Designing a minibinder against a bacterial RNA polymerase sigma factor

The starting design is a 63-residue minibinder that lays two helices against an RNA polymerase sigma factor from an Anaerolineales bacterium.

Target sequence: MHSQVFQRAENGDSQAQAELFRQHYPVTYRLAYSLLHHHEDAEEVAQDALAYALTNLAQYNPLRGAFTTWLYTITVSRCRNKRRRRQLAEVPLFGWLMGETKAPGAPDNPQEALLEQAETRAALHAAIRQLPQKQQEAIILRYFHELNYAEIGAIVGCSAQTAQSRVWLGQKRLSGLLSASDLMWVANSKEAR

Starting binder sequence: SSSDSEDGLTDEQKARIMANAKRRFLKAIAELRRLGASEEEARIQAAPIGLLFAVLYQKEALQ

Predicted starting complex, target first:
Amino acid sequence: MHSQVFQRAENGDSQAQAELFRQHYPVTYRLAYSLLHHHEDAEEVAQDALAYALTNLAQYNPLRGAFTTWLYTITVSRCRNKRRRRQLAEVPLFGWLMGETKAPGAPDNPQEALLEQAETRAALHAAIRQLPQKQQEAIILRYFHELNYAEIGAIVGCSAQTAQSRVWLGQKRLSGLLSASDLMWVANSKEAR
Amino acid sequence: SSSDSEDGLTDEQKARIMANAKRRFLKAIAELRRLGASEEEARIQAAPIGLLFAVLYQKEALQ
């Protein structure tokens, strides 16, 4: 932690606050977007979370954890409020697209064609949204943000054991929504050998 | 990632996205194996993590 900038910001120095905002906005937006997958909502949450953190900086205790962990706690809480007000339509083609196996002679790069389809993005997002919110959070914090289970628990307000269970159950449920044949395109191809 | 019909991924960007998705998939396999899954179960259950990075979180590969 850069104590000089944090001390100046805590004392109300607007340039120090602007510097911390600029330094931390990318990671805060990245977290909000990973949870919301909606640009305008993620920008709003990131701005609100940082504004709250910087105006309440005296509440941050560096002996209890990193500033980014504390900022994550605020950000996740605000993301939860956004999700309660929003409902996404499902896209019916998702399972078909994700399980596509091409006959010989099909287009050259079927996996890469998948990368550009807006329908595929919407369908995968809809599948994730079918998980309980707390399982979605745990999966994203574990695999996207690479946090350990104790860190996840501190952020979302549960034990490390509960965070681990949420990741396990969420992955199992998500794989069931996508079916085994839909998932084989990413599986190890050590079949045969 | 909100881009629709227009496109814009180069061949190099696509290769980066797929490489990152594979890396994330392998990490998820390792985690599921630590939690008790067999290799086959881990591959099936980890595949959604790879898909997240191939489809929803492409920016993580492109910086």

The structures and the effects of sequence changes described here all come from computation, and none has been measured.

The binder's first helix runs past target Y143, E146 and W168. Its second helix sets P48, L51, L52, V55 and L56 against a largely hydrophobic target surface that includes L124, I128 and L174, while binder F53 and Y57 meet target F144. Each round makes its replacements in the working design, the best so far, and is compared with it.

Round 1. Changing Y to L at position 57 is strongly disfavored by the calculation. The tyrosine, in the second helix, rests against target S34, H37 and F144 and hydrogen-bonds to the S34 backbone. Leucine has neither the ring nor the hydroxyl, which may be why the variant cannot be placed reliably on the target. The tyrosine stays.

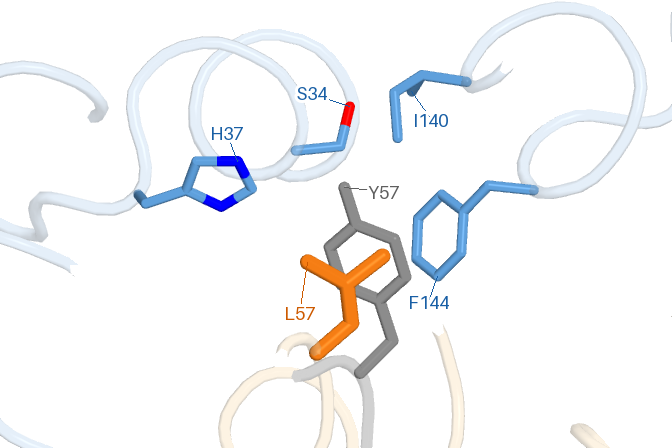
Y to L at position 57, with the old side chain gray, the new one orange, and target S34, H37, I140 and F144 blue. The close-ups each come from a single predicted structure, whose polar contacts are dashed; the text counts only contacts that most of the models share.

Round 2. Replacing M with I at position 18, I with Q at 49 and F with L at 53 puts the design far behind in the prediction. Originally, binder M18 touches target Q111, L115 and W185, while I49 and F53 lie against target Y143 and F144, respectively. No dependable pose emerges. Weaker packing on these aromatic rings is a plausible cause, but no single replacement can be blamed, and all are dropped.

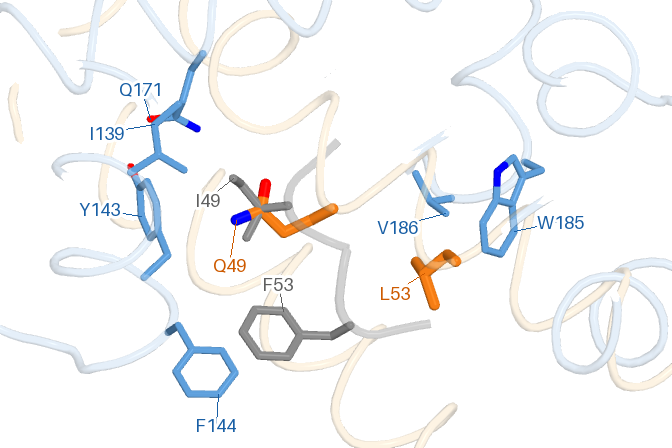
I to Q at 49 and F to L at 53, overlaid on the earlier pose near target Y143, F144 and Q171.

Round 3. L to R at position 35 underperforms badly in silico. The leucine, late in the first helix, contacts target Q164 and W168, and with arginine the binder's placement becomes uncertain. A long, charged side chain may be hard to accommodate among the present binder neighbors. The working design is unchanged.

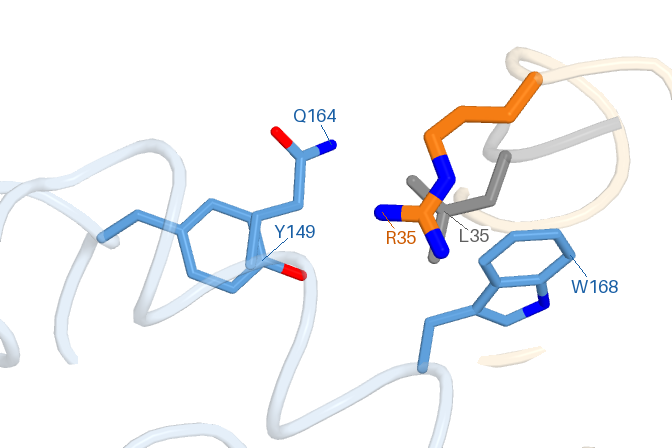
L to R at position 35, near target Y149, Q164 and W168.

Round 4. Together, K to Y at position 14, L to N at 52 and F to V at 53 are expected to hurt greatly. Binder K14 forms a salt bridge with target E116, L52 sits against target L124 and I128, and F53 meets target F144. The variant has no trustworthy pose. Losing a charge pair, putting an amide on a hydrophobic patch and removing a ring could each contribute. None is kept.

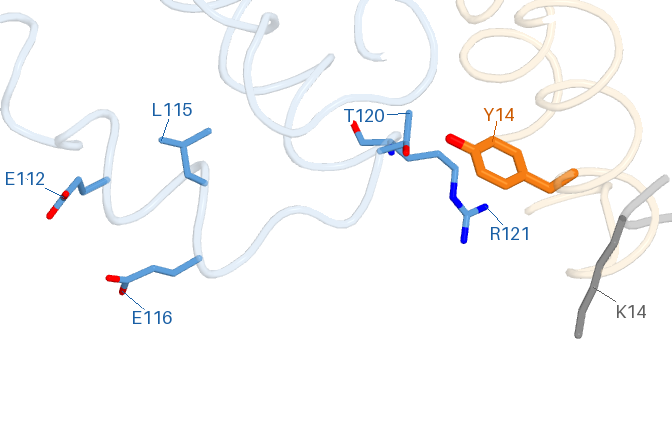
K to Y at position 14, near target E112, L115 and E116.

Round 5. With Q to N at position 45, L to V at 52 and Y to N at 57, the design comes out behind in the prediction. The binder shifts, and N45 trades contact with target K172 for hydrogen bonds to Q171 and S175. Binder V52 reaches target L124 and F144 but not I128, N57 retains only F144, and K14 loses its salt bridge. The new hydrogen bonds apparently do not offset these losses, and the variant is set aside.

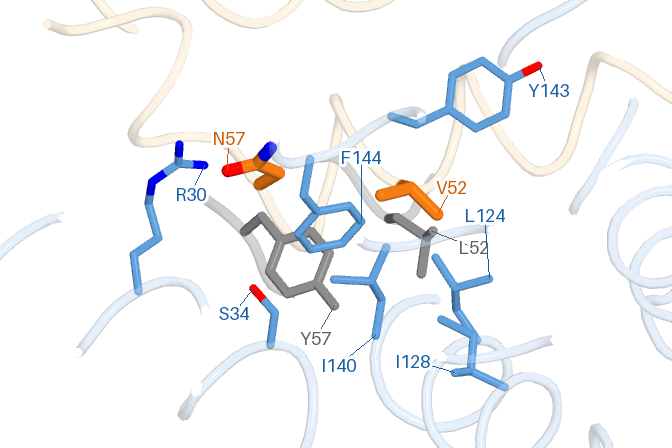
Y to N at 57 and L to V at 52, near target S34, L124, I128 and F144.

Round 6. S to N at position 1 leaves the prediction essentially unchanged. Neither residue makes lasting contact with the target from this terminal loop, so the interface probably has little to gain or lose. Serine remains.

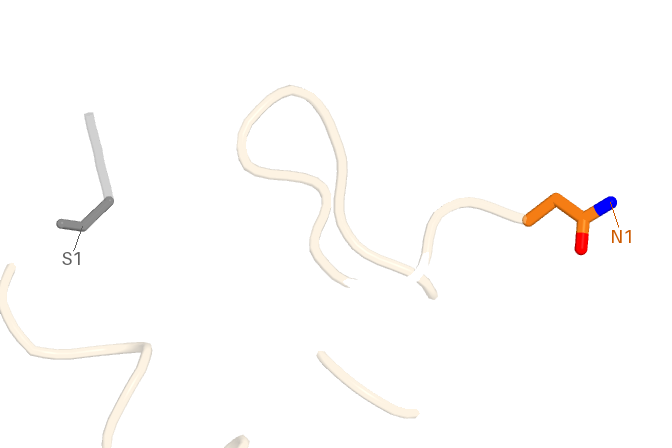
S to N at position 1, with the old binder overlaid on the new pose and no target residue close enough to draw.

Round 7. The calculation disfavors L to V at position 35. Where leucine reaches target Q164 and W168, valine only grazes Q164, and binder L51 also loses target W185. The shorter side chain seems unable to span the gap to the tryptophan, so leucine is retained.

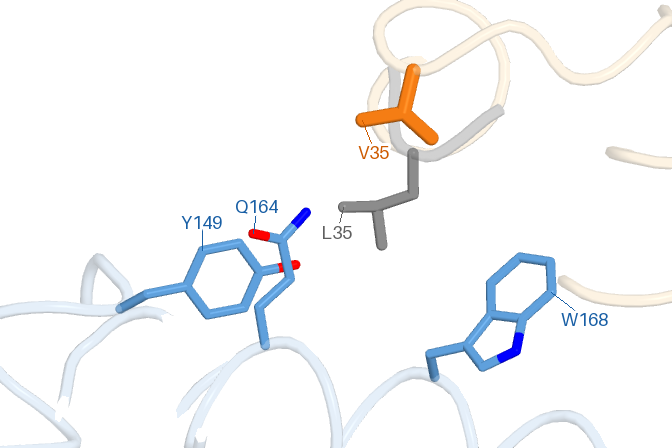
L to V at position 35, near target Y149, Q164 and W168.

Round 8. L to Y at position 56 comes out ahead in the prediction. The leucine, in the second helix, touches target H37, R121 and L124. Tyrosine gives up R121 but keeps the others, extends to H125 and I128, and hydrogen-bonds to H125. A larger ring with a polar tip appears to suit this mixture of aliphatic and histidine side chains. Y56 enters the working design.

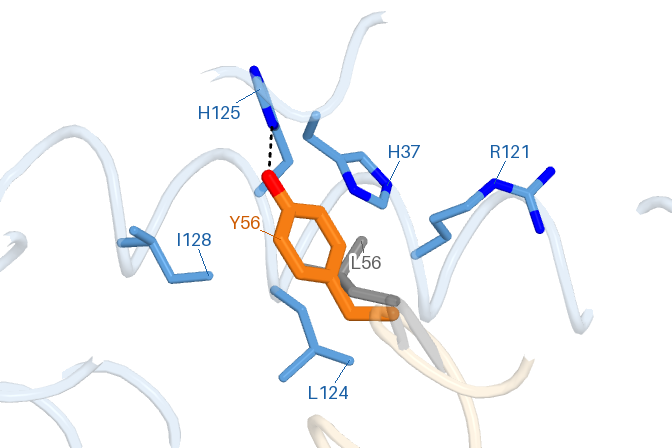
L to Y at position 56, among target H37, R121, L124, H125 and I128.

Round 9. Combining R to E at position 24 with Y to F at 57 is expected to hurt severely. Binder R24 hydrogen-bonds to the backbone of target Y143 and F144. Glutamate loses those bonds and brings negative charge near target E146, whose salt bridge with binder R23 disappears. Phenylalanine packs against target H37 and F144 but has no hydroxyl for the S34 backbone. Either replacement could be responsible, and both are discarded.

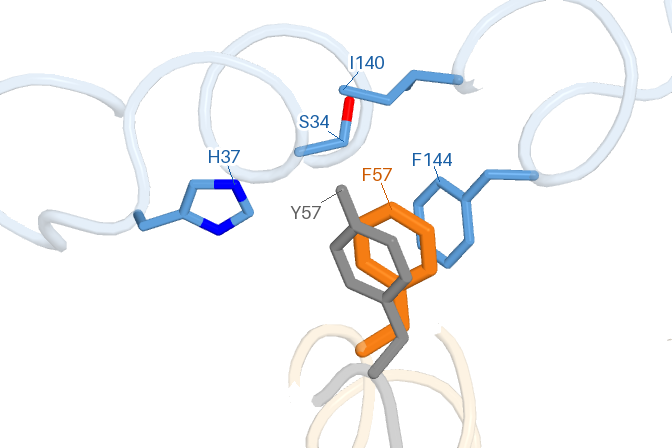
Y to F at position 57, near target S34, H37, I140 and F144.

Round 10. L to G at position 52 and V to E at 55 leave the design far behind in silico. The leucine covers target L124 and I128, and the valine fits against T120, R121 and L124. The variant finds no convincing pose, perhaps because glycine removes packing and loosens the helix while glutamate pushes charge toward L124. The working design stands.

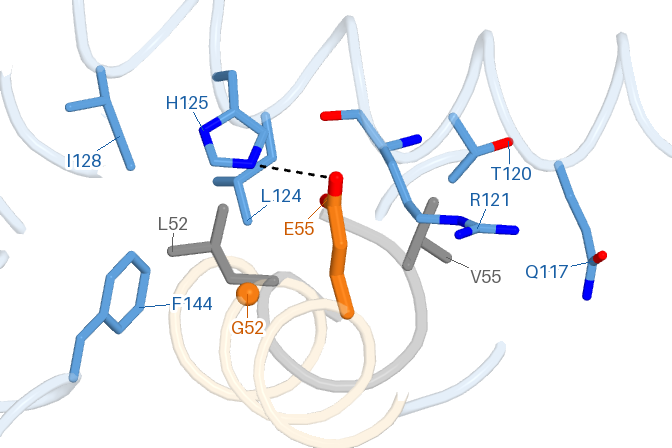
V to E at 55 and L to G at 52, near target T120, R121, L124 and I128.

Round 11. The pair R to K at position 24 and F to L at 53 is disfavored by the calculation. Lysine preserves the backbone hydrogen bonds and adds a salt bridge to target E146. Leucine keeps target F144 but loses Y143, which the phenylalanine touches in the working design. The binder also shifts, taking V55 off target T120 and L124. Poorer packing may outweigh the new charge pair, though the replacements are not tested separately. Neither is adopted.

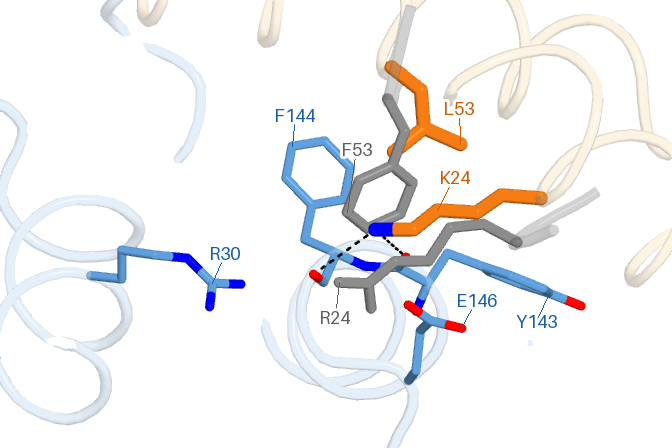
R to K at 24 and F to L at 53, near target R30, Y143, F144 and E146.

Round 12. With E to F at position 31 and L to N at 32, the variant outperforms the working design in silico. In the first helix, E31 forms a salt bridge with target R142 and a hydrogen bond to Y149. Phenylalanine gives these up and spreads across target Y149, Q164, V167, W168 and Q171. At 32, leucine's packing on target Q171 becomes a hydrogen bond, and the asparagine also touches W168. Broader packing and the polar contact may both help, and the pair is carried forward.

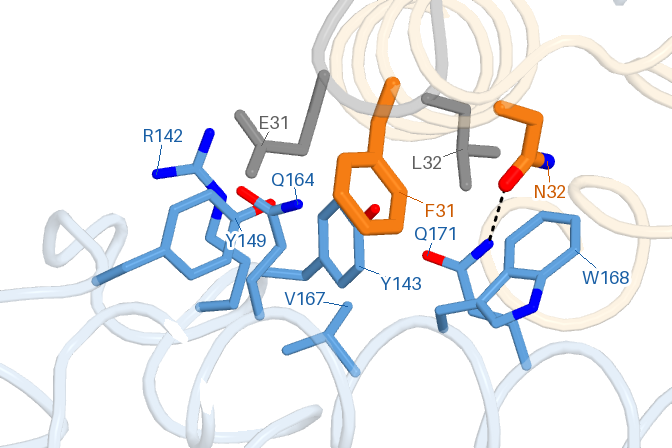
E to F at 31 and L to N at 32, near target R142, Y149, W168 and Q171.

Round 13. Changing K to A at position 27 and A to K at 54 is expected to hurt. Binder K27 lies against target Y143, which alanine scarcely reaches. Position 54, with no consistent contact in the working design, gains target W185. Meanwhile binder V55 and Y56 lose target L124, although L52 gains it. Reduced packing may cost more than is saved by removing a positive charge near target R142. Both replacements are dropped.

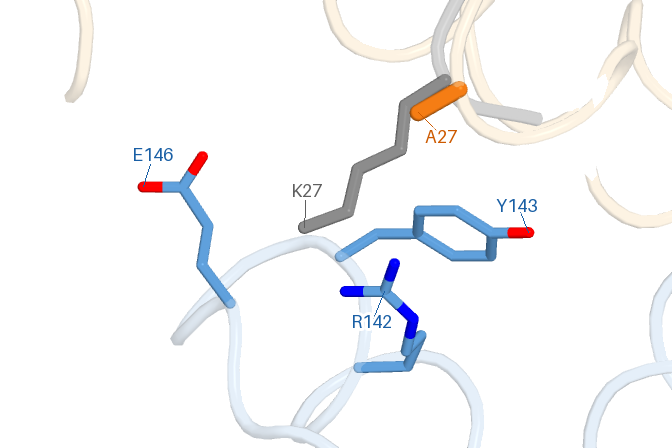
K to A at position 27, near target R142, Y143 and E146.

Round 14. K to M at position 59 falls far behind in the prediction. The variant cannot be positioned with confidence, yet this second-helix lysine has no persistent target contact, so the contacts do not explain the result. Lysine stays.

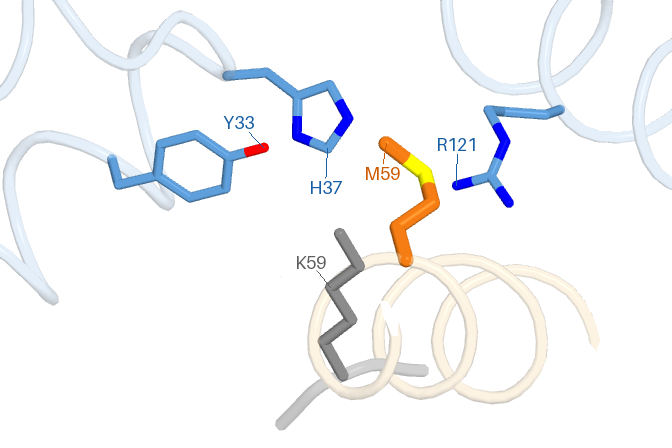
K to M at position 59, overlaid on the earlier pose near target Y33, H37 and R121.

Round 15. The calculation favors the combination of F to D at position 31, L to R at 35 and I to K at 44. Aspartate exchanges the ring's broad packing for a salt bridge with target R142 and hydrogen bonds to Y143 and Y149. Arginine lies against target W168, as leucine did, and position 44 still only brushes target S175. The polar network is a plausible source of the gain, but no replacement is isolated. Since R35 fared badly in round 3, its effect seems to depend on the rest of the binder. All three are kept.

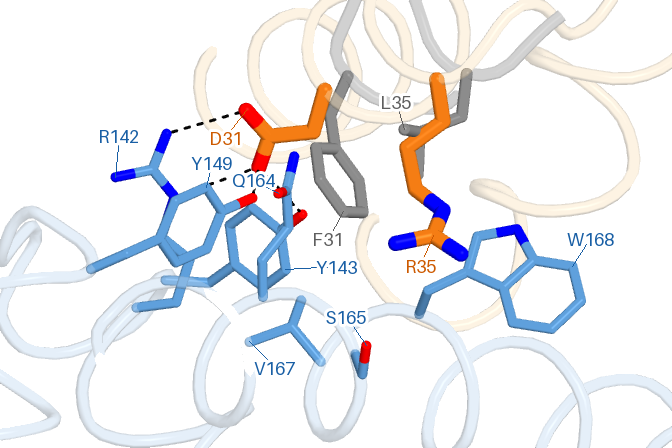
F to D at 31 and L to R at 35, near target R142, Y143, Y149 and W168.

This variant is the best overall, with a confidently modelled interface, and it comes out far ahead of the start in the prediction. Its new residues are D31, N32, R35, K44 and Y56.

Final binder sequence: SSSDSEDGLTDEQKARIMANAKRRFLKAIADNRRRGASEEEARKQAAPIGLLFAVYYQKEALQ

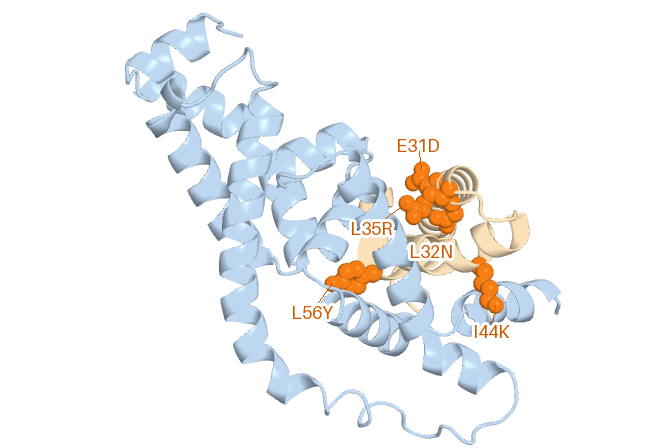
The final complex, with the target pale blue, the binder pale orange, and side chains that differ from the start as orange spheres.

Against this target, the predictions favor a second helix with nonpolar residues at 48, 51, 52 and 55, covering the surface around target L124, I128 and L174. They also favor a cluster of aromatic residues: F53 against target Y143 and F144, Y56 reaching target H125, and Y57 bonding to the target S34 backbone. Variants with smaller or polar residues at 52, 53 or 55 fall behind, though always alongside other replacements.

In the first helix, the preferred design has basic residues at 23, 24 and 27 near target E146, and a hydrogen-bonding amide at 32 for target Q171. Position 31 accommodates either an acid facing target R142 or a ring packing toward W168, with aspartate in the best combination. Position 35 appears to need enough length to reach W168. The calculations argue against shortening that side chain, giving up the tyrosine at 57, placing an acid near target E146, or assuming that a residue without steady contacts, such as K59, is free to change.